# Designing a minibinder against a receiver domain

How can a small helical protein hold on to a surface that is partly oily and partly charged? This site combines leucine, methionine and phenylalanine with lysine and arginine, so a binder must cover nonpolar groups without stranding polar ones away from water. The target is a response regulator receiver domain-containing protein from Hyphomicrobiales, possibly just one domain of it. Every structure and binding outcome here is predicted, and none is measured.

Target sequence: MWMGNRMRTIAVIDDNPSMLKGLDRLLSAHGFRVQTFTSAELFLENLAACEVDCLLLDIHLGGISGIDLQRRLTSSGTDLPVIFMTAIDNEATRQEAFDAGCVAYLRKPFLANLLIDAINKVP

Starting minibinder, 84 residues: QRRFGEGDTPEDRAERRRLIAELEELFEELYDDPDVSLDDFNLLWNIFMYFSTPGNLSVEILRRMVAVLKRLRRRARRRRARRQ

Predicted starting complex, target first:
């Protein structure tokens, strides 16, 4: 049984506002609470105030990269599952993401069910 | 047809701009419409992902995307009308 009846909260980081709006609506329609951020820096500023169960994270952000954000979270002792998104299929970047410890890696464009399935596999 | 000058002519560029603007308007309308079913929203999302991913979208593909989104809008409007 899940811990209480708490709805799982997904934080989403992508520097494209239209992508964030679409993800907010998609995940909300599938029963998740969503918090969206246009940058890693904004997420870090709000991390202590947020109860987040999973991070959906674009690798290529304008400031701190998605992979660098994951490394910062790990080094600070934050145990937060990370799912990466990327438009760029690069073997080096894919390997770097898995070395940093992501739980899934989604290449854009991805179908709605692929994303929802990945999130549902997060313990 | 796609190969012959499509995307490079002034007419193709103007048509592409017009279709992109129409798609953006449809996305804005449909994302906030509570009468879009979950299945139709998944389709809306799938089209949005292709639209938003870097790459060349032909005028023909853009036209098909508009046609699909207009169909989703019509379905949502019919659902709303049935509730009233």

The binder's first helix faces target Lys21, Gly22 and Arg25. Its second helix lies across the target stretch from Ser18 to His30 and a neighbouring patch from Lys108 to Ala112. All replacements are in the binder. Each mutant is made from the running best, initially the starting design, and is compared with it.

## The Lys21 edge

Q: What does E28F+D32N+D33L do to the starting design?

A: Predicted binding is reduced. Binder Glu28 and Asp32 each form a salt bridge with target Lys21, whereas Phe28 and Asn32 only graze it. Leu33 is as marginal against target Arg25 as Asp33 was, and binder Phe41 loses target Leu26. Removing three negative charges beside a basic surface is a likely cause, though the replacements cannot be judged separately.

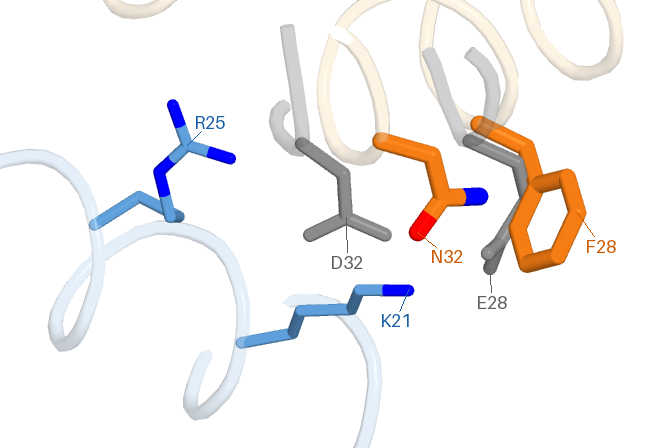
D32N and E28F near target Lys21 and Arg25, with old side chains in gray, new ones in orange and target residues in blue. Here and below, any dashes link polar atoms that lie close in one sampled model; the discussion ignores those that don't recur across predictions.

Q: What happens with E28P alone?

A: This mutant has reduced predicted binding. The salt bridge to target Lys21 disappears, and Pro28 makes no lasting contact in its place. The lost charge pair may explain this, although proline also lacks the backbone NH that a helix uses for hydrogen bonding.

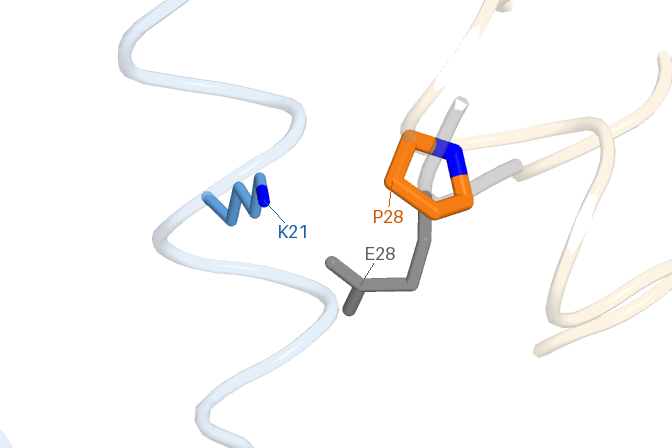
E28P beside target Lys21.

## Along the target helix, from Ser18 to His30

Q: How does L30H+F48Y compare?

A: Predicted binding is reduced. Position 30 only brushes target Arg25 as either residue. Tyr48 keeps the phenylalanine's contacts with target Ser18 and Met19 and adds a hydrogen bond to the Met19 backbone, while binder Val36 gains a backbone hydrogen bond with Arg25. However, binder Tyr31 loses target Gly22 and Leu38 loses Ala29. The new bonds perhaps fail to repay the looser packing.

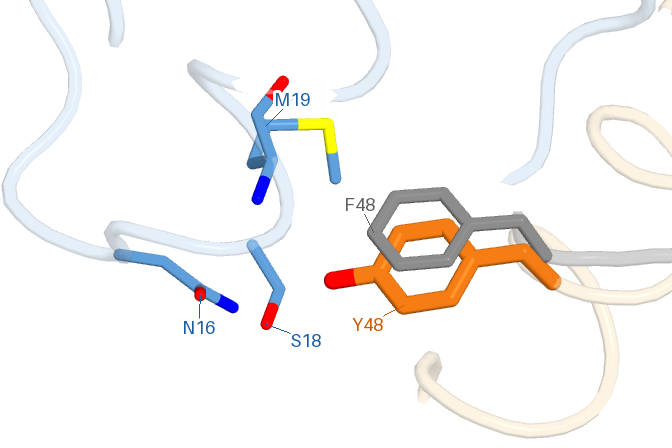
F48Y with target Asn16, Ser18 and Met19.

Q: What is the effect of D32T+F41Y+Y50H?

A: Together they reduce predicted binding. Tyr41 still rests against target Arg25 and Leu26 and adds a hydrogen bond to the Gly22 backbone. His50 meets target Pro109 as the tyrosine did. Thr32, though, cannot form the salt bridge with Lys21, and the Tyr31 and Leu38 contacts with target Gly22 and Ala29 again vanish. These losses plausibly outweigh the extra bond.

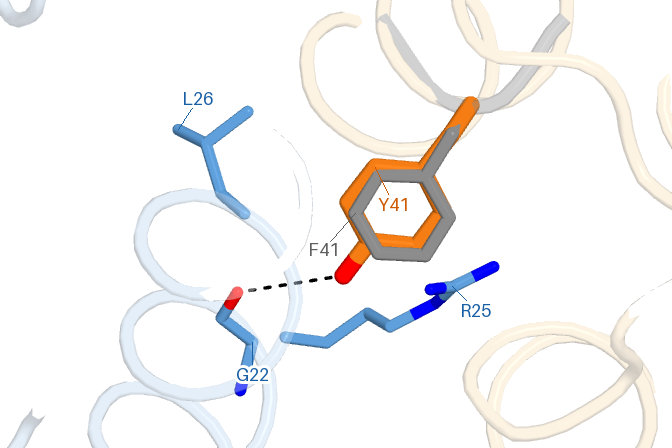
F41Y with target Gly22, Arg25 and Leu26.

Q: How does D32N+F41W+F48K fare?

A: Predicted binding is reduced. Asn32 gives up the salt bridge to target Lys21, and the bulkier Trp41 keeps Arg25 but loses Leu26. Lys48 merely skims target Ser18, where phenylalanine covered both it and Met19. Each replacement removes something, so any could contribute.

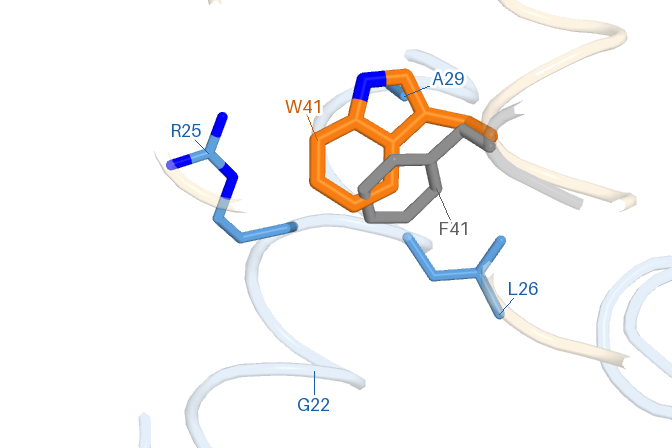
F41W with target Gly22, Arg25, Leu26 and Ala29.

Q: What follows from L38Y+S52M?

A: Predicted binding is greatly reduced, and the binder can no longer be placed reliably on the target. Binder Leu38 had nestled against target Ala29 and His30, while Ser52 had no regular partner. Both new side chains are larger, so crowding is conceivable, but there is no trustworthy structure in which to check.

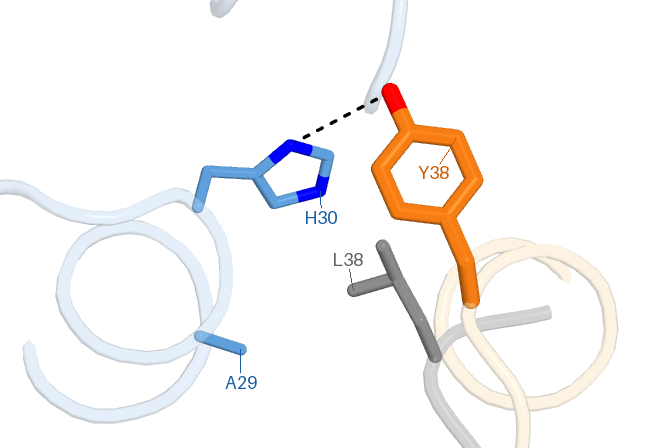
L38Y near target Ala29 and His30.

## Around Phe110 and Ala112

Q: What do the two glutamines of E28Q+N46Q do?

A: They reduce predicted binding. Uncharged Gln28 loses target Lys21. Gln46, one methylene longer than asparagine, still touches target Leu111 but misses the hydrogen bond to the Ala112 backbone. Binder Asn42 also loses its bond to target His30, and Leu38 leaves Ala29, although Val36 gains a backbone bond with Arg25. Charge and reach both seem to count, and the starting design remains the running best.

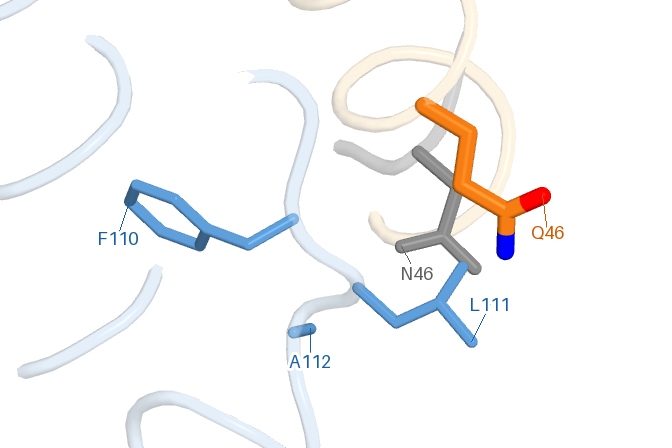
N46Q with target Phe110, Leu111 and Ala112.

Q: Where does T9P+Y31F+W45F stand?

A: Predicted binding is improved, and this mutant becomes the running best. Position 9, in a loop, stays out of the interface. Binder Tyr31 lay against target Lys21 and Gly22, with a backbone hydrogen bond to Arg25; Phe31 lacks that bond and lies against Gly22 and Arg25. Phe45 keeps the tryptophan's contacts with target Gly22, Leu23, Leu26, Phe110 and Ala112, but gives up Met19 and a hydrogen bond to the Phe110 backbone.

A smaller, wholly nonpolar ring may sit more comfortably in this hydrophobic pocket. The contacts alone do not explain the gain, however, and no single replacement can claim it.

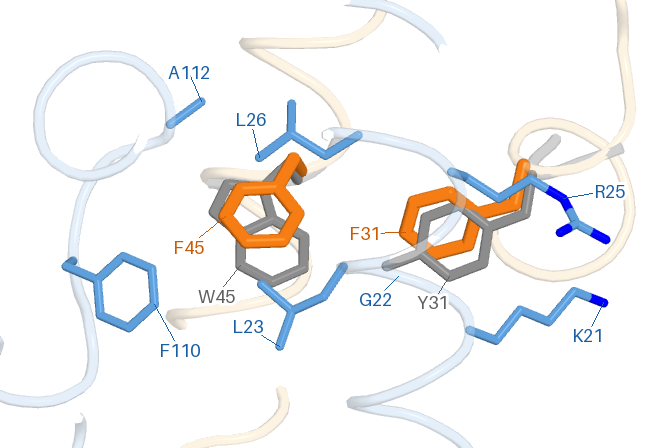
W45F and Y31F with target Lys21, Gly22, Leu23, Arg25, Leu26, Phe110 and Ala112.

## Gly22 and the neighbouring pocket

Q: What results from F31Y+L38M?

A: Predicted binding is reduced. Tyr31 recovers its original contacts, including target Lys21 and the backbone bond with Arg25. Met38 meets target Ala29 and His30 just as leucine did. Nothing in these contacts accounts for the decline, which could come from either replacement.

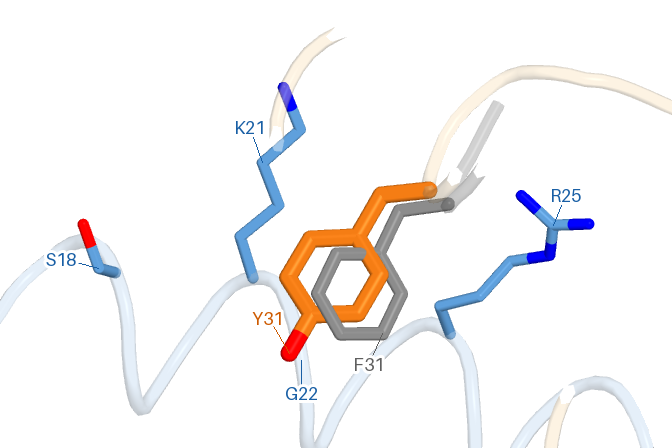
F31Y with target Ser18, Lys21, Gly22 and Arg25.

Q: What does F31I do on its own?

A: Predicted binding is essentially unchanged, and Phe31 stays. Ile31 covers target Gly22 and Arg25, adds Lys21 and makes a backbone hydrogen bond with Arg25, while binder Phe41 loses target Leu26. Position 31 apparently needs no aromatic ring, since a branched hydrocarbon serves about as well.

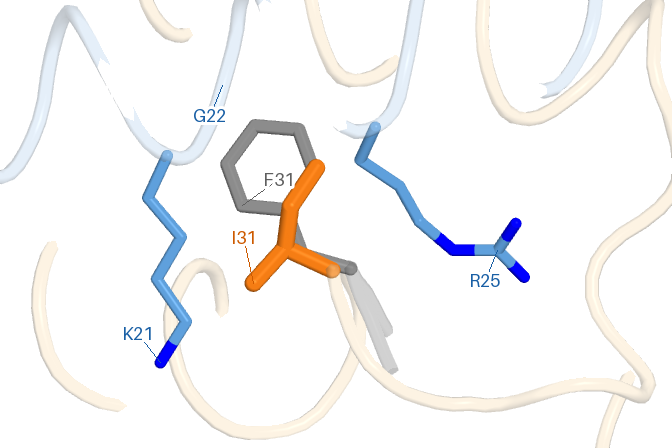
F31I with target Lys21, Gly22 and Arg25.

Q: What becomes of the complex with D32E+F45K?

A: Predicted binding is sharply reduced, and no dependable binding arrangement emerges. In the running best, binder Asp32 forms salt bridges with target Lys21 and Arg25, and Phe45 fills the pocket lined by Leu23, Leu26 and Phe110. Glu32 keeps its charge, whereas Lys45 would bring a charge into oily surroundings. Because burying an unpaired charge is costly, the lysine is the likelier cause, though it is not tested alone.

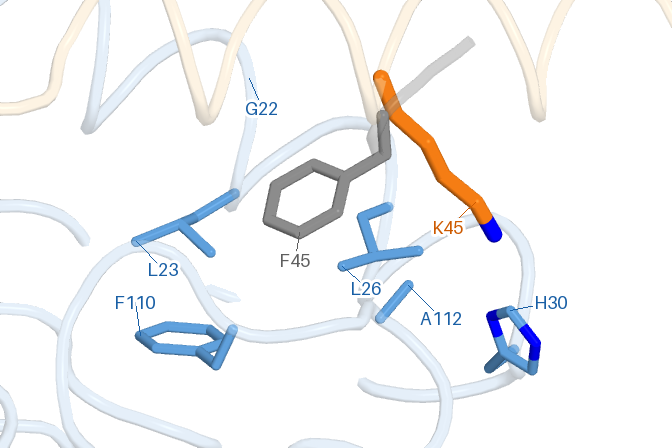
F45K near target Gly22, Leu23, Leu26, His30, Phe110 and Ala112.

Q: How does F31Q+F48L+S52G perform?

A: It shows reduced predicted binding. Gln31 touches target Lys21 and makes a backbone bond with Arg25, but no longer covers Gly22. Leu48 only skims target Ser18 and Gly22, leaving Met19, and Gly52 loses the serine's faint contact with Met19. Binder Phe41 also comes away from target Arg25 and Leu26. Thinner nonpolar coverage is a reasonable explanation, and glycine may also loosen the helix.

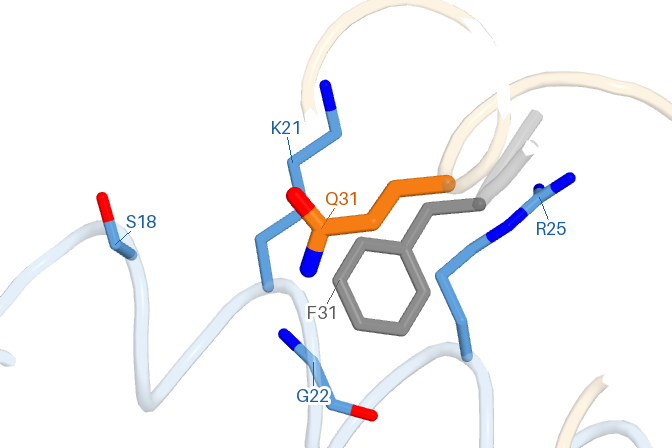
F31Q with target Ser18, Lys21, Gly22 and Arg25.

## The Pro109 rim and the binder's third helix

Q: What is the effect of P54E, in the loop after the second helix?

A: Predicted binding is improved, and Glu54 is carried into the new running best. Pro54 had no lasting target contact, and Glu54 only brushes target Pro109. Elsewhere, binder Phe41 gains target Ala29 and Phe48 gains Gly22. The benefit may be indirect, with removal of the rigid proline letting the helix settle against the target.

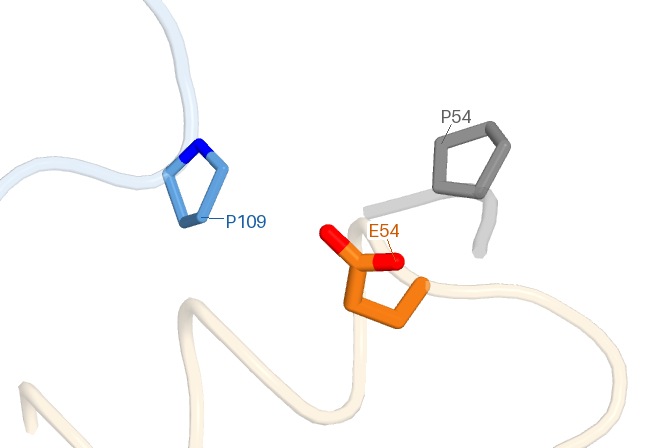
P54E beside target Pro109.

Q: What does R79A do?

A: It leaves predicted binding about unchanged and is not kept. Neither arginine nor alanine at this third-helix position engages the target, which fits the neutral result.

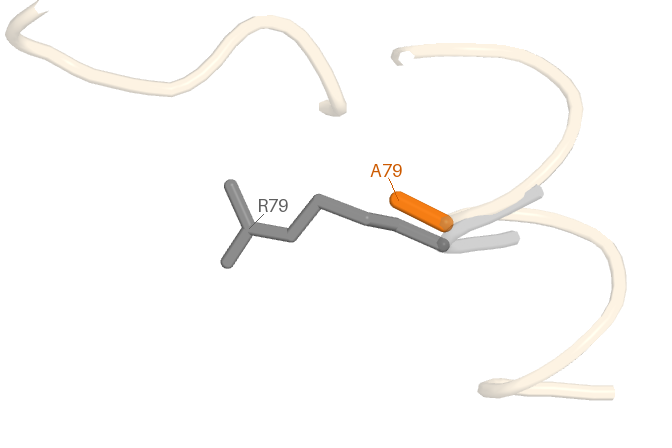
R79A, with no target residue close enough to be drawn.

## Around Arg25 and back to Pro109

Q: How does F31Y+F41E+F48L compare with the running best?

A: Predicted binding is about unchanged, so none of the three is adopted. Tyr31 adds target Lys21 and a backbone bond with Arg25, and binder Asp33 gains a backbone bond with Arg25 too. Glu41 loses target Leu26 but keeps Arg25 and Ala29, and it forms a salt bridge with Arg25 as Asp32 loses its own. Leu48 retains only target Gly22, dropping Ser18 and Met19. Polar gains may offset the lost packing. Unlike a deeply buried position, 41 seems able to accept a charge when a partner is at hand.

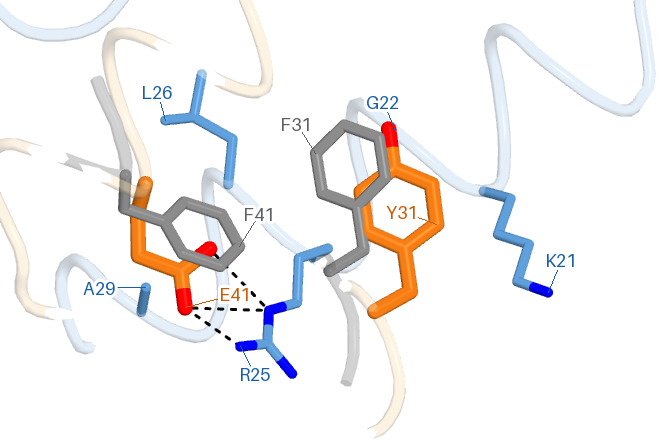
F41E and F31Y with target Lys21, Gly22, Arg25, Leu26 and Ala29.

Q: What comes of L43E+E54L+L69A?

A: Predicted binding is effectively unchanged, and the running best stands. Binder positions 43 and 69 make no sustained target contact before or after. Leu54 presses against target Pro109 more fully than glutamate did, without a net benefit. This fits the idea that the earlier gain at 54 came from removing proline rather than adding charge.

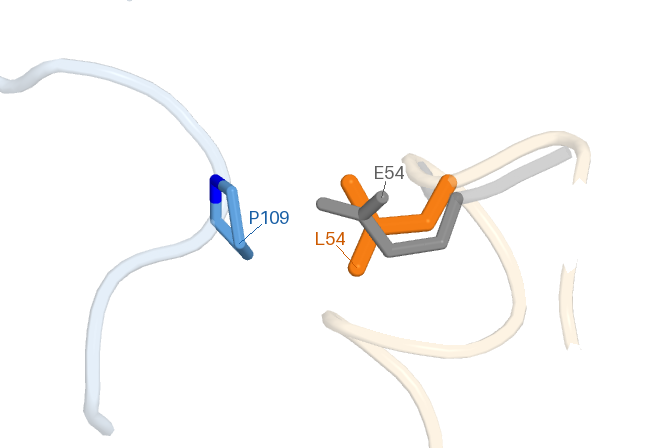
E54L beside target Pro109.

Q: What happens with F41V+R74A?

A: Predicted binding is improved, and both replacements enter the running best. Val41 reaches target Arg25, Leu26 and Ala29 as phenylalanine did, with much less bulk, and position 74 remains off the interface. Binder Phe31 gains contact with target Lys21, and both Phe31 and Asp33 gain backbone hydrogen bonds with Arg25. In exchange, Asp32 loses its salt bridge to Arg25 and Phe48 loses Gly22. The smaller side chain may leave Arg25 room to engage the binder's backbone, though a contribution from R74A cannot be excluded.

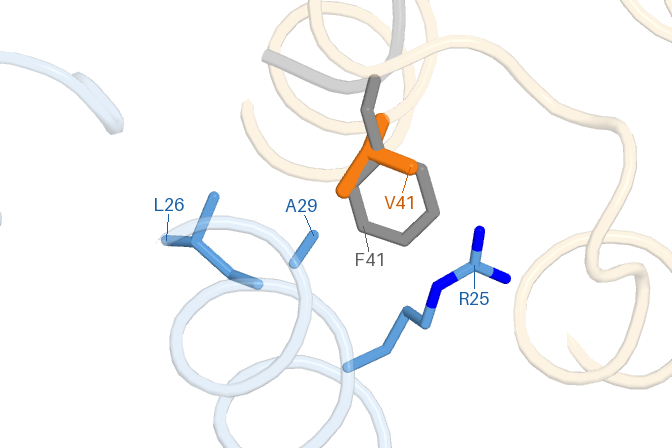
F41V with target Arg25, Leu26 and Ala29.

## The pocket by Leu23 and Leu26

Q: What does N42F+F45H+F48L do?

A: Predicted binding is greatly reduced, and the binder shifts on the target. Binder Asn42 had hydrogen-bonded to target His30 and touched Ala112. Phe42 instead takes over much of the pocket that Phe45 held, meeting target Met19, Gly22, Leu23, Leu26 and Phe110. The more polar His45 moves out to Ser18, and Leu48 loses its hold altogether.

Binder Asp32 regains its salt bridge with target Arg25, Leu43 finds Leu111 and Asn46 finds Pro109. But the backbone bonds from Asp33 and Val36 to Arg25 break, and Leu38 leaves His30. The pocket appears to favor a nonpolar ring, and supplying it from the wrong turn of the helix seems to disrupt the surrounding fit.

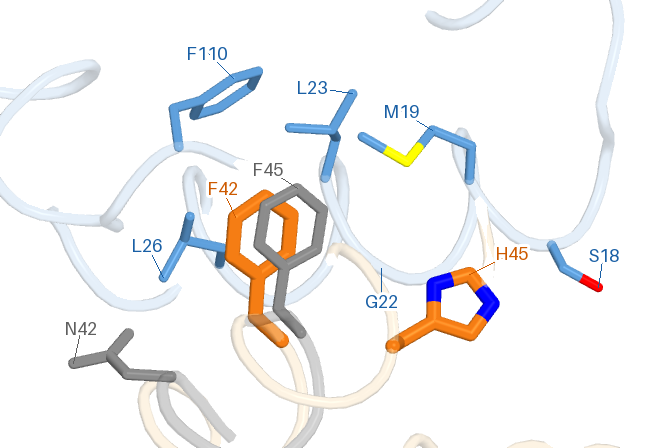
N42F and F45H, with the old binder laid onto the new pose, near target Ser18, Met19, Gly22, Leu23, Leu26 and Phe110.

## What this target wants

The best design overall carries T9P+Y31F+W45F+P54E+F41V+R74A. Its predicted binding is greatly improved over the start, and its interface is modelled with confidence.

Final sequence: QRRFGEGDPPEDRAERRRLIAELEELFEELFDDPDVSLDDVNLLFNIFMYFSTEGNLSVEILRRMVAVLKRLRARARRRRARRQ

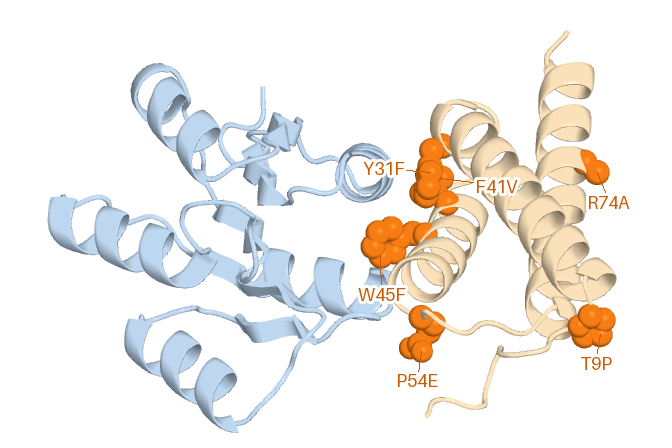
The whole final complex, with the target in pale blue, the binder in pale orange and side chains that differ from the start as orange spheres.

The predictions favor a nonpolar ring at binder position 45, seated among target Gly22, Leu23, Leu26, Phe110 and Ala112. Around it, Phe48 covers target Ser18 and Met19, Met49 spans Met19 and the Lys108 to Phe110 loop, and Leu38 meets Ala29 and His30. Position 31 suits a hydrophobic side chain, either phenylalanine or isoleucine, and compact valine is enough at 41. Beside Pro109, position 54 does better with glutamate than with proline, and leucine appears to serve as well.

At the edges, the predictions favor acidic residues at binder 28 and 32, paired with target Lys21. Target Arg25 is held by backbone hydrogen bonds involving binder residues 30, 31, 33 and 36. The short amides of Asn42 and Asn46 reach target His30 and the Ala112 backbone, respectively.

The changes to avoid are those that remove the acids facing Lys21, put a charged or polar side chain at 45, or add bulk at 38, 41 or 42. Most of these warnings come from combined replacements, so they are tendencies rather than isolated effects. An extra hydrogen bond is no guarantee of better predicted binding, especially when nearby packing is lost.